Interviewer: The target is a thioredoxin-like fold domain-containing protein from an Acidobacteriota bacterium.

Target sequence: MDAEVYPQQYVANFISEHFVPVKIHIKERPQDFGRFKAEWTPTLILAEPDGTERHRLVGYLPAEDFLAQIELGLAKAAFGRLQFEQARAAFQAVADKYLQTDAAPEAVYWAAVSGYKATSNPEFLKKGGSLLRDKWPNGEWAKKSSVWVS

Starting binder: SSEEEMERATVENMSKGFTQVMRERGLKATATMRMEKDGSLMVLVPKEEPFSEADKETLSDLLNVLAPIARAVFG

Backbone model:
């Protein structure tokens, strides 16, 4: 058992007493990953960058878009656990609640896939593809789903 | 600078939004976020003792979702 110790500073000791500190590495710093370990960090994976990142010049993110991205990510986590009806409902909620964000067309796409995986009913794909074609005809998600509609 | 102001505003939006999602999911805590000098995003979640195992799982899910968002925005 390797107890992770905040090794040095008075400030680090104060933080450990009152907070659960989590550091998210933005740039490629793989050496730092192995040093950060909380007692209960069961599957907290601060994934290393894959090296194919697209750099943004401006770091502004509106509040609604951030909320949409968080909920989209949680729906994707349910999808990854093969909880397809739960994922379908979560993606649908993102699409409904955050319609004016970039998360919405992606959520429609994954809601359709999730519904199909949950039921084996291809109507989920057809309805999702039709909605994407109607609302976001020039977007990548309409292109990806184009084979679902005739 | 304008870039520093936009970064600060984004970190503030993310901190408030993350706290909102935590509370909607039953975690009665406030998250604080700040950009560190080394270019990492520090997230401090107060120890509301004790976190249940469900609370820890919820927080782990949220943090695993936050990381790629932060990298897309600041990377």
């Amino acid at each position: 058992m390797d107890a992770e110790v905040y090794p040095q500073q008075y400030v680090a000791n104060f933080i450990s007493e009152h907070f659960v500190p989590v550091k998210i590495h933005i740039k490629e710093r793989p050496q730092d990953f192995g040093r950060f370990k909380a007692e209960w960090t069961p599957t907290l994976i601060l994934a290393e960058p894959d090296g194919t990142e697209r750099h943004r010049l401006v770091g502004y993110l509106p509040a609604e878009d951030f909320l949409a991205q968080i909920e989209l990510g949680l729906a994707k986590a349910a999808f990854g656990r093969l909880q397809f009806e739960q994922a379908r409902a979560a993606f649908q909620a993102v699409a409904d609640k955050y319609l004016q964000t970039d998360a919405a067309p992606e959520a429609v796409y994954w809601a359709a896939v999730s519904g199909y995986k949950a039921t084996s009913n291809p109507e989920f794909l057809k309805k999702g593809g039709s909605l994407l074609r109607d609302k976001w005809p020039n977007g990548e998600w309409a292109k990806k789903s184009s084979v679902w509609v005739s | 600078s304008s870039e520093e102001e936009m970064e600060r505003a984004t970190v503030e939006n993310m901190s408030k939004g993350f706290t909102q999602v935590m509370r909607e999911r039953g975690l009665k805590a406030t998250a604080t976020m700040r950009m560190e000098k080394d270019g990492s995003l520090m997230v401090l979640v107060p120890k509301e003792e004790p976190f249940s195992e469900a609370d820890k799982e919820t927080l782990s899910d949220l943090l695993n979702v936050l990381a790629p968002i932060a990298r897309a925005v600041f990377g």

Designer: Every structure and binding outcome here is computed rather than measured.

Interviewer: Is the Arg25Glu, Leu41Met variant worth synthesizing for tighter binding?

Designer: No, predicted binding is far worse, with no reliable pose. In the parent, Arg25 forms a salt bridge with target Glu71, which glutamate would probably repel. Leu41 makes a backbone hydrogen bond with target Ile24.

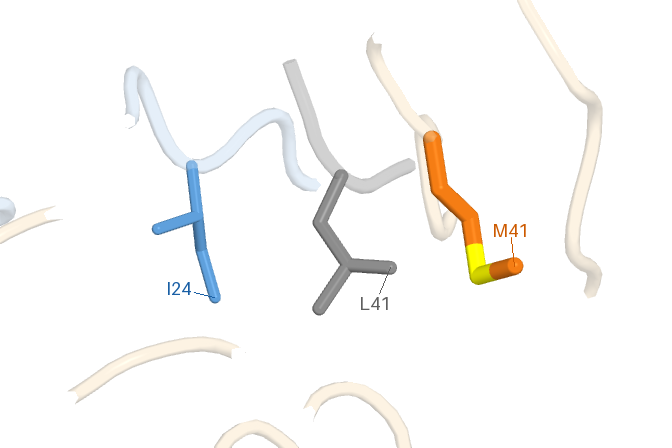
Leu41Met near target Ile24, with the old side chain gray, the new one orange and the target blue. Each close-up shows one of several predicted models, with close polar atoms joined by dashes; only those that persist from model to model count as bonds in the text.

Interviewer: Is binding preserved, improved or reduced following Gly17Trp and Lys47Gln?

Designer: Greatly reduced, the prediction says, and the placement is uncertain. Gly17 grazes target Phe66 and Leu67, perhaps leaving no room for tryptophan. Lys47 hydrogen-bonds to the backbone of target Ser16 and His18.

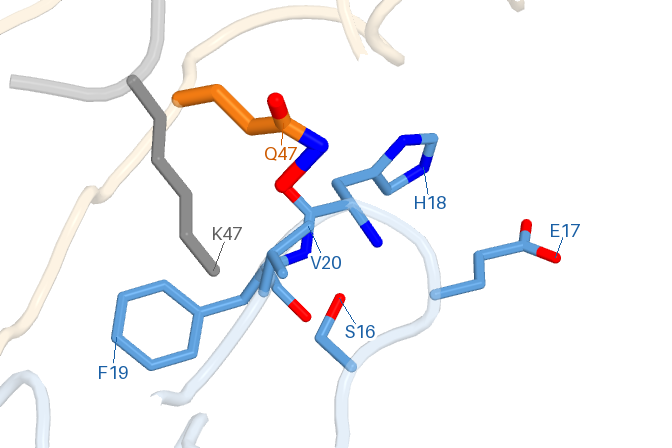
Lys47Gln beside target Ser16 through Val20.

Interviewer: How do you rate Asp38Arg with Val43Ile for affinity?

Designer: Negative, as modelled. Asp38's salt bridge to target Lys23 gives way to arginine resting against target Pro49, and position 43 loses its backbone bond to target Val22. The binder shifts, shedding packing against target Val22, Lys23 and Ile24.

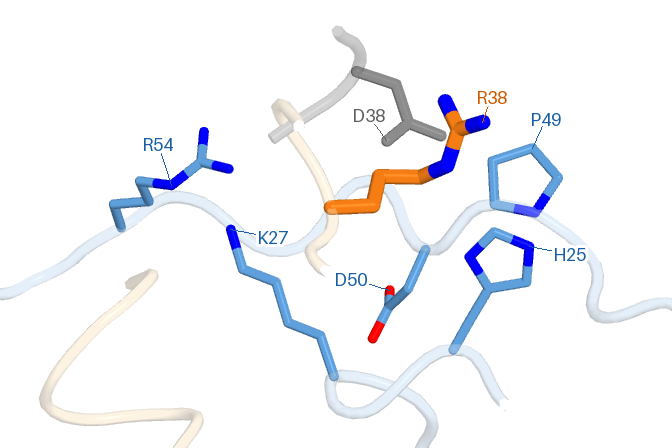
Asp38Arg near target His25, Lys27 and Pro49.

Interviewer: Do Val43Tyr and Val73Tyr cost us any binding?

Designer: Yes, a large predicted loss, with no dependable pose. Val43 pairs with target Val22, while Val73 sits against target Gly59 and Leu61. Either site may be too tight for an aromatic ring.

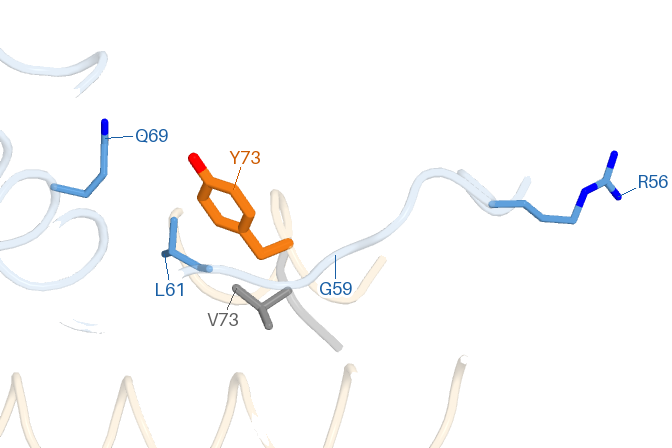
Val73Tyr near target Arg56, Gly59 and Leu61.

Interviewer: Would Asn64Asp with Phe74His be worth making?

Designer: No, it is predicted to bind far worse, and its pose is unresolved. Asn64 hydrogen-bonds to the backbone of target Thr43, and aspartate cannot donate such a bond. Histidine may also be too polar to replace Phe74 against target Ile26.

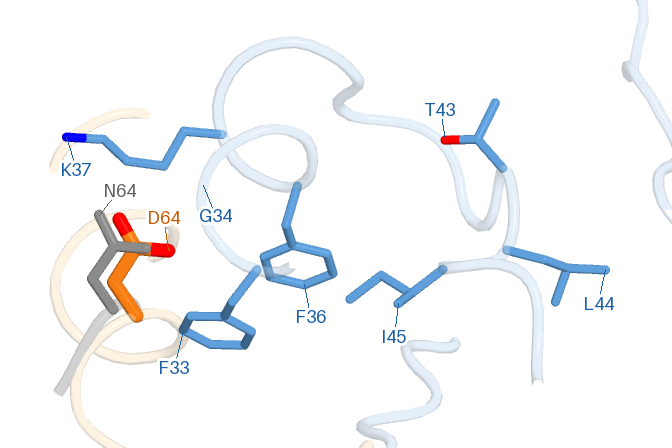
Asn64Asp near target Thr43, Leu44 and Ile45.

Interviewer: What happens to binding after Val21Ala and Asp38Glu?

Designer: It is predicted to fall sharply, leaving no trustworthy pose. Alanine offers less surface than Val21 to target Ile70. Glutamate keeps Asp38's charge, but its extra length might misalign the bridge to target Lys23.

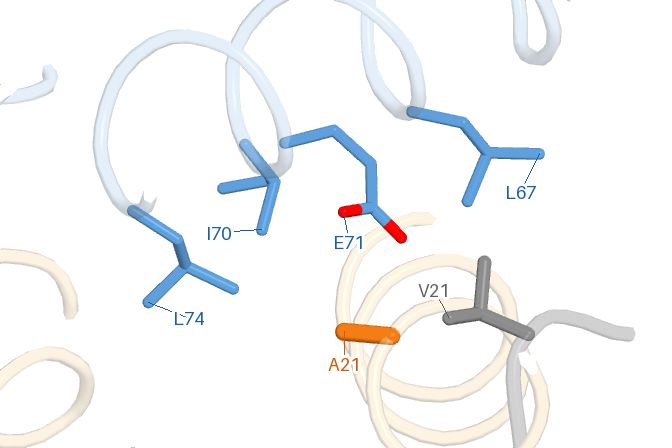
Val21Ala near target Leu67, Ile70 and Leu74.

Interviewer: Are Met14Leu and Lys56Arg positive, negative or null?

Designer: Strongly negative for computed affinity, with no settled placement. Met14 lies against target Phe66 and Lys56 against target Trp40. Both mutations are conservative, and those contacts don't explain so large a drop.

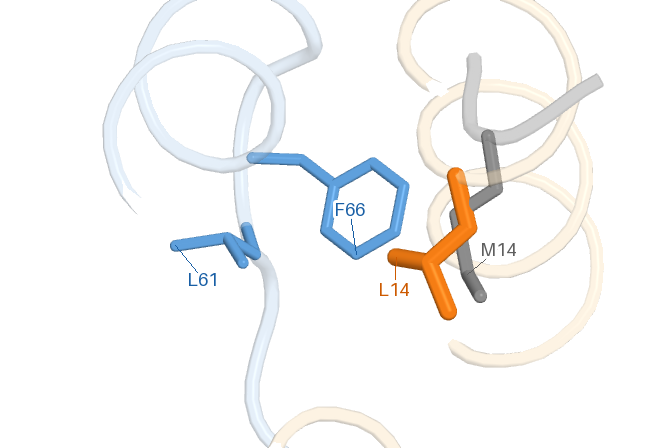
Met14Leu beside target Leu61 and Phe66.

Interviewer: Is there a cost to Leu63His with Val65Ile?

Designer: Yes, much of the predicted binding goes, along with a credible pose. Histidine brings polarity to Leu63's greasy contact with target Val22. Isoleucine adds bulk where Val65 nestles among target Ile70, Gly73 and Leu74.

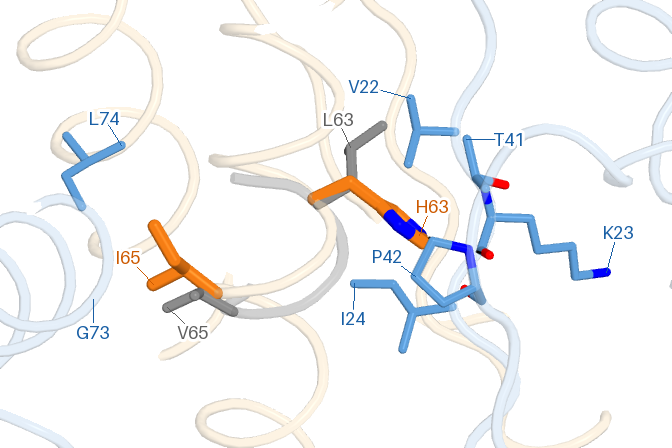
Leu63His and Val65Ile near target Val22, Ile24, Gly73 and Leu74.

Interviewer: Is Val65Ile worth synthesizing with Val45Ala instead?

Designer: No, far weaker binding is expected, again without a clear pose. Val45 pairs with the backbone of target Val20, and alanine favors strands less. The recurrence of Val65Ile suggests crowding, though neither variant isolates it.

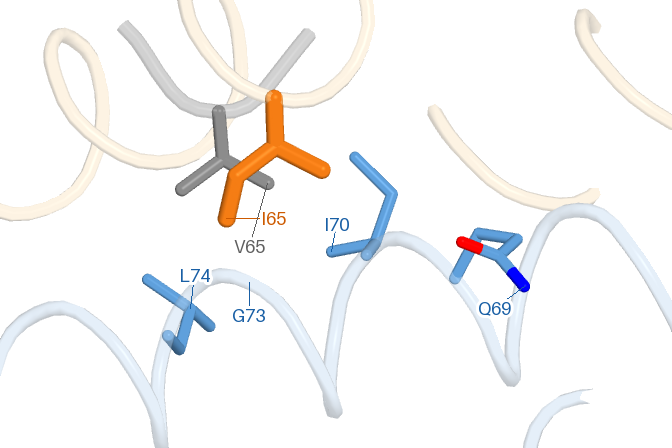
Val65Ile near target Ile70, Gly73 and Leu74.

Interviewer: How does binding respond to Pro68Glu and Ala72Asp?

Designer: It improves in the prediction, so this variant becomes the parent. Neither position touches the target steadily, before or after, but binder Met35 and Ala70 now reach target Ile26. Removing a proline may let the second helix settle better, although the aspartate could also contribute.

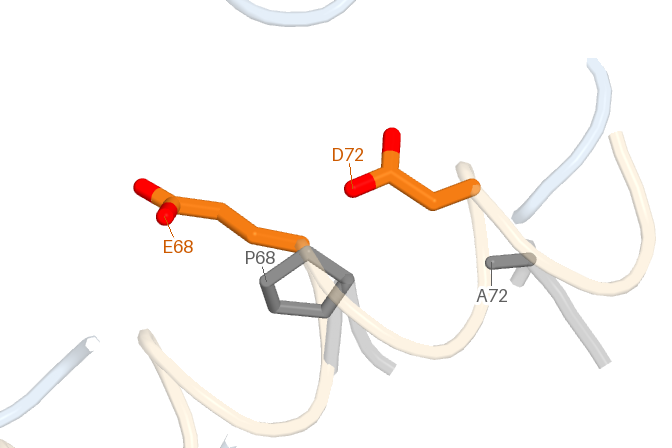
Pro68Glu and Ala72Asp, with no target residue close enough to draw.

Interviewer: What is your rating for Arg25Ile with Ser40Thr?

Designer: Very negative, by prediction. Isoleucine gives up Arg25's bridge to target Glu71 and its contact with target Leu74, while Thr40 still meets target Lys23. Binder Asp38 loses its bridge and Ala70 leaves target Ile26. New hydrogen bonds to the backbone of target Ile26 and Glu28 apparently don't compensate.

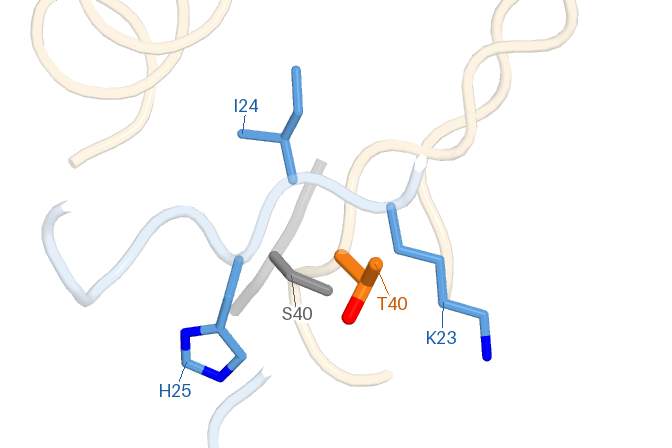
Ser40Thr beside target Lys23, Ile24 and His25.

Interviewer: Do we give up anything with Met14Phe and Lys56Val?

Designer: Yes, modelled binding drops steeply and the pose is uncertain. As with the earlier pair here, target Phe66 and Trp40 may prefer the slender, flexible methionine and lysine, but either mutation could be responsible.

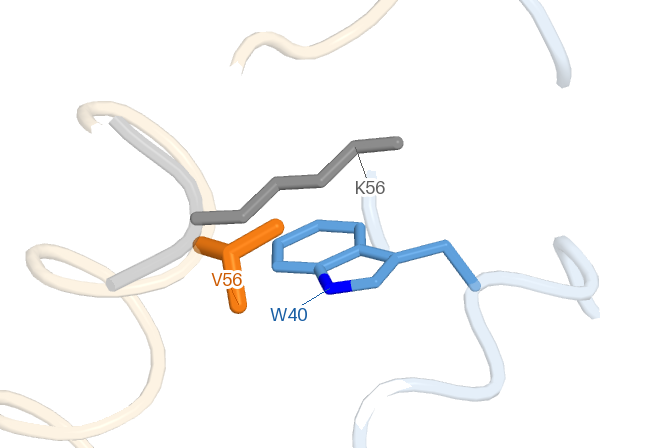
Lys56Val beside target Trp40.

Interviewer: Does Asp38Tyr with Leu44Met merit synthesis?

Designer: No, it is expected to bind far worse and has no convincing placement. Tyrosine removes the charge that pairs with target Lys23, and methionine may fit target Phe19 and Pro21 less well than Leu44.

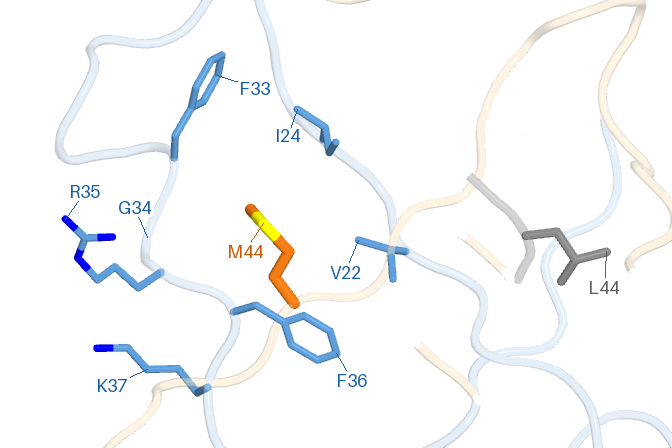
Leu44Met with target Val22, Ile24 and Phe33 through Lys37.

Interviewer: Do Phe18Ile and Arg34Gln preserve, improve or reduce binding?

Designer: They reduce it greatly in the prediction. Yet Ile18 keeps Phe18's contact with target Phe66 and adds target Ile70, and position 34 stays off the interface. The contacts don't account for the loss.

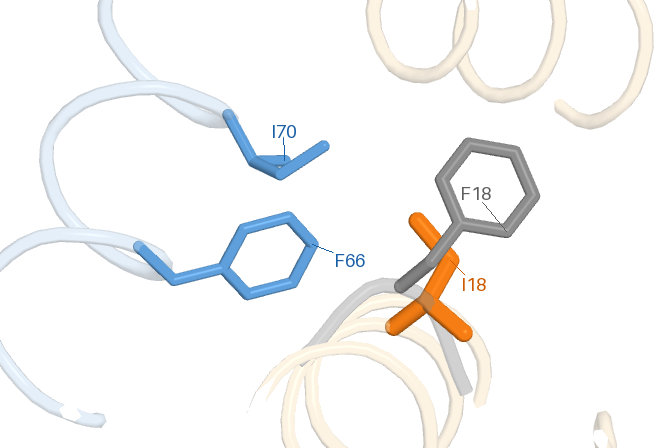
Phe18Ile beside target Phe66 and Ile70.

Interviewer: Where would you put Glu4Arg with Leu41Ile for affinity?

Designer: On the negative side, going by the prediction. Position 4 makes no lasting target contact either way. Ile41 keeps the backbone bond to target Ile24, but its side chain moves from that residue to target Ile26, which binder Ala70 no longer touches. The altered packing may be the cause.

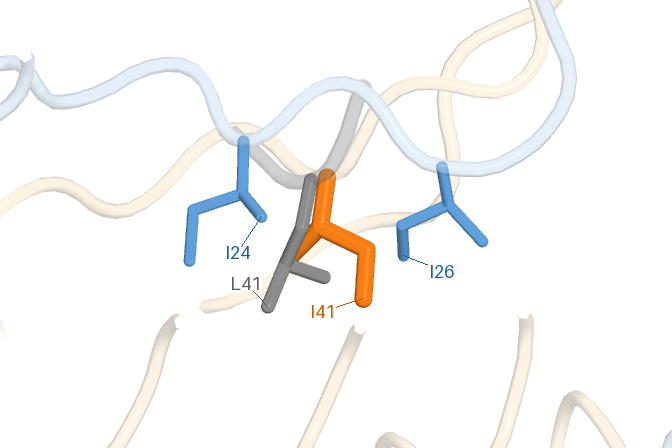
Leu41Ile beside target Ile24 and Ile26.

Interviewer: Do Met6Trp and Val65Leu carry a binding penalty?

Designer: Yes, a heavy predicted one, with no reliable pose. Tryptophan is much bulkier than Met6, which rests on target Tyr60. Leucine, like isoleucine, may overfill the space beside target Gly73.

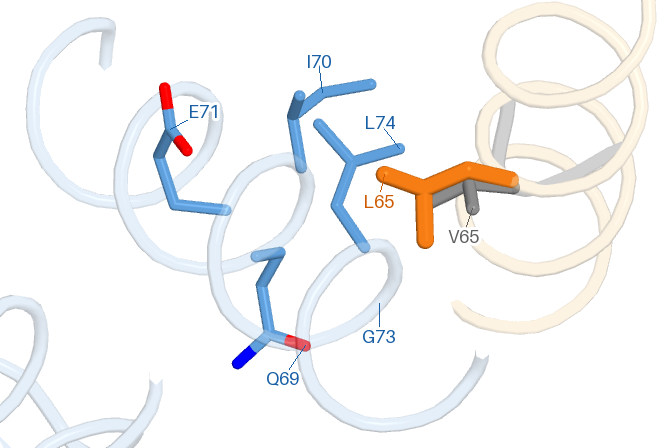
Val65Leu near target Ile70, Gly73 and Leu74.

Interviewer: Is Arg25His with Pro46Glu worth making?

Designer: Yes, it is predicted to bind better, and both mutations are kept. His25 trades the salt bridge for a hydrogen bond to target Glu71 and packs against it and target Leu74. Glu46 retains proline's contact with target Phe19 and may suit the strand better. Binder Glu24 also gains a bridge to target Lys97. Neither mutation can take sole credit.

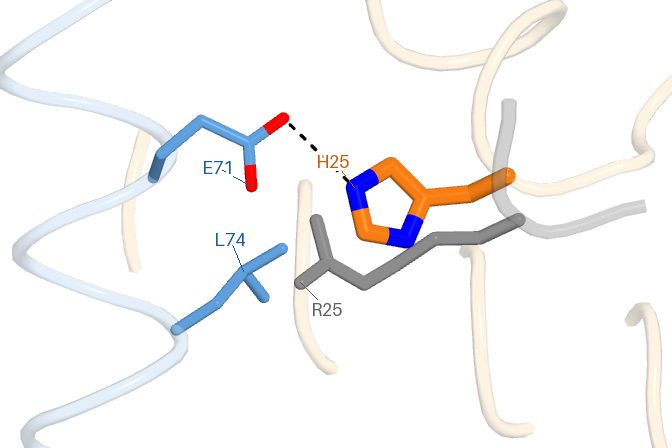
Arg25His beside target Glu71 and Leu74.

Interviewer: Which design comes out best overall?

Designer: That variant, carrying Arg25His, Pro46Glu, Pro68Glu and Ala72Asp. It is predicted to bind far better than the start, with a confidently modelled interface in which Glu68 and Asp72 now both bridge to target Arg54.

Final sequence: SSEEEMERATVENMSKGFTQVMREHGLKATATMRMEKDGSLMVLVEKEEPFSEADKETLSDLLNVLAEIARDVFG

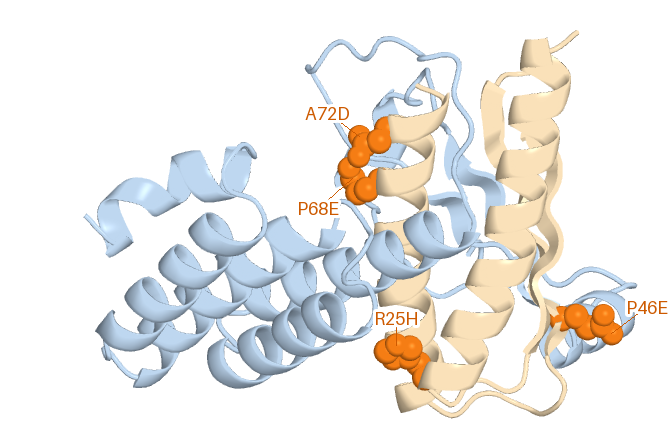
The final complex, with the target pale blue, the binder pale orange and the mutated side chains as orange spheres.

Interviewer: What does this target want from a binder?

Designer: The predictions favor a strand whose Leu41, Val43 and Val45 pair with the backbone of target Ile24, Val22 and Val20, flanked by Lys47 and by Asp38, which meets target Lys23. They favor well-fitted hydrophobic helix faces: Met14, Phe18 and Val21 against target Phe66 and Ile70, Leu63 against target Val22, a small Val65 beside target Gly73, and Phe74 against target Ile26. Position 25 seems to need a hydrogen-bond donor for target Glu71, and acidic residues in place of Pro46, Pro68 and Ala72 are favored.

The predictions disfavor extra bulk at 17, 43, 65 and 73, glutamate or isoleucine at 25, and replacing Asp38 or Met14, even conservatively. Since the mutations all come in pairs, each of these preferences is an inference.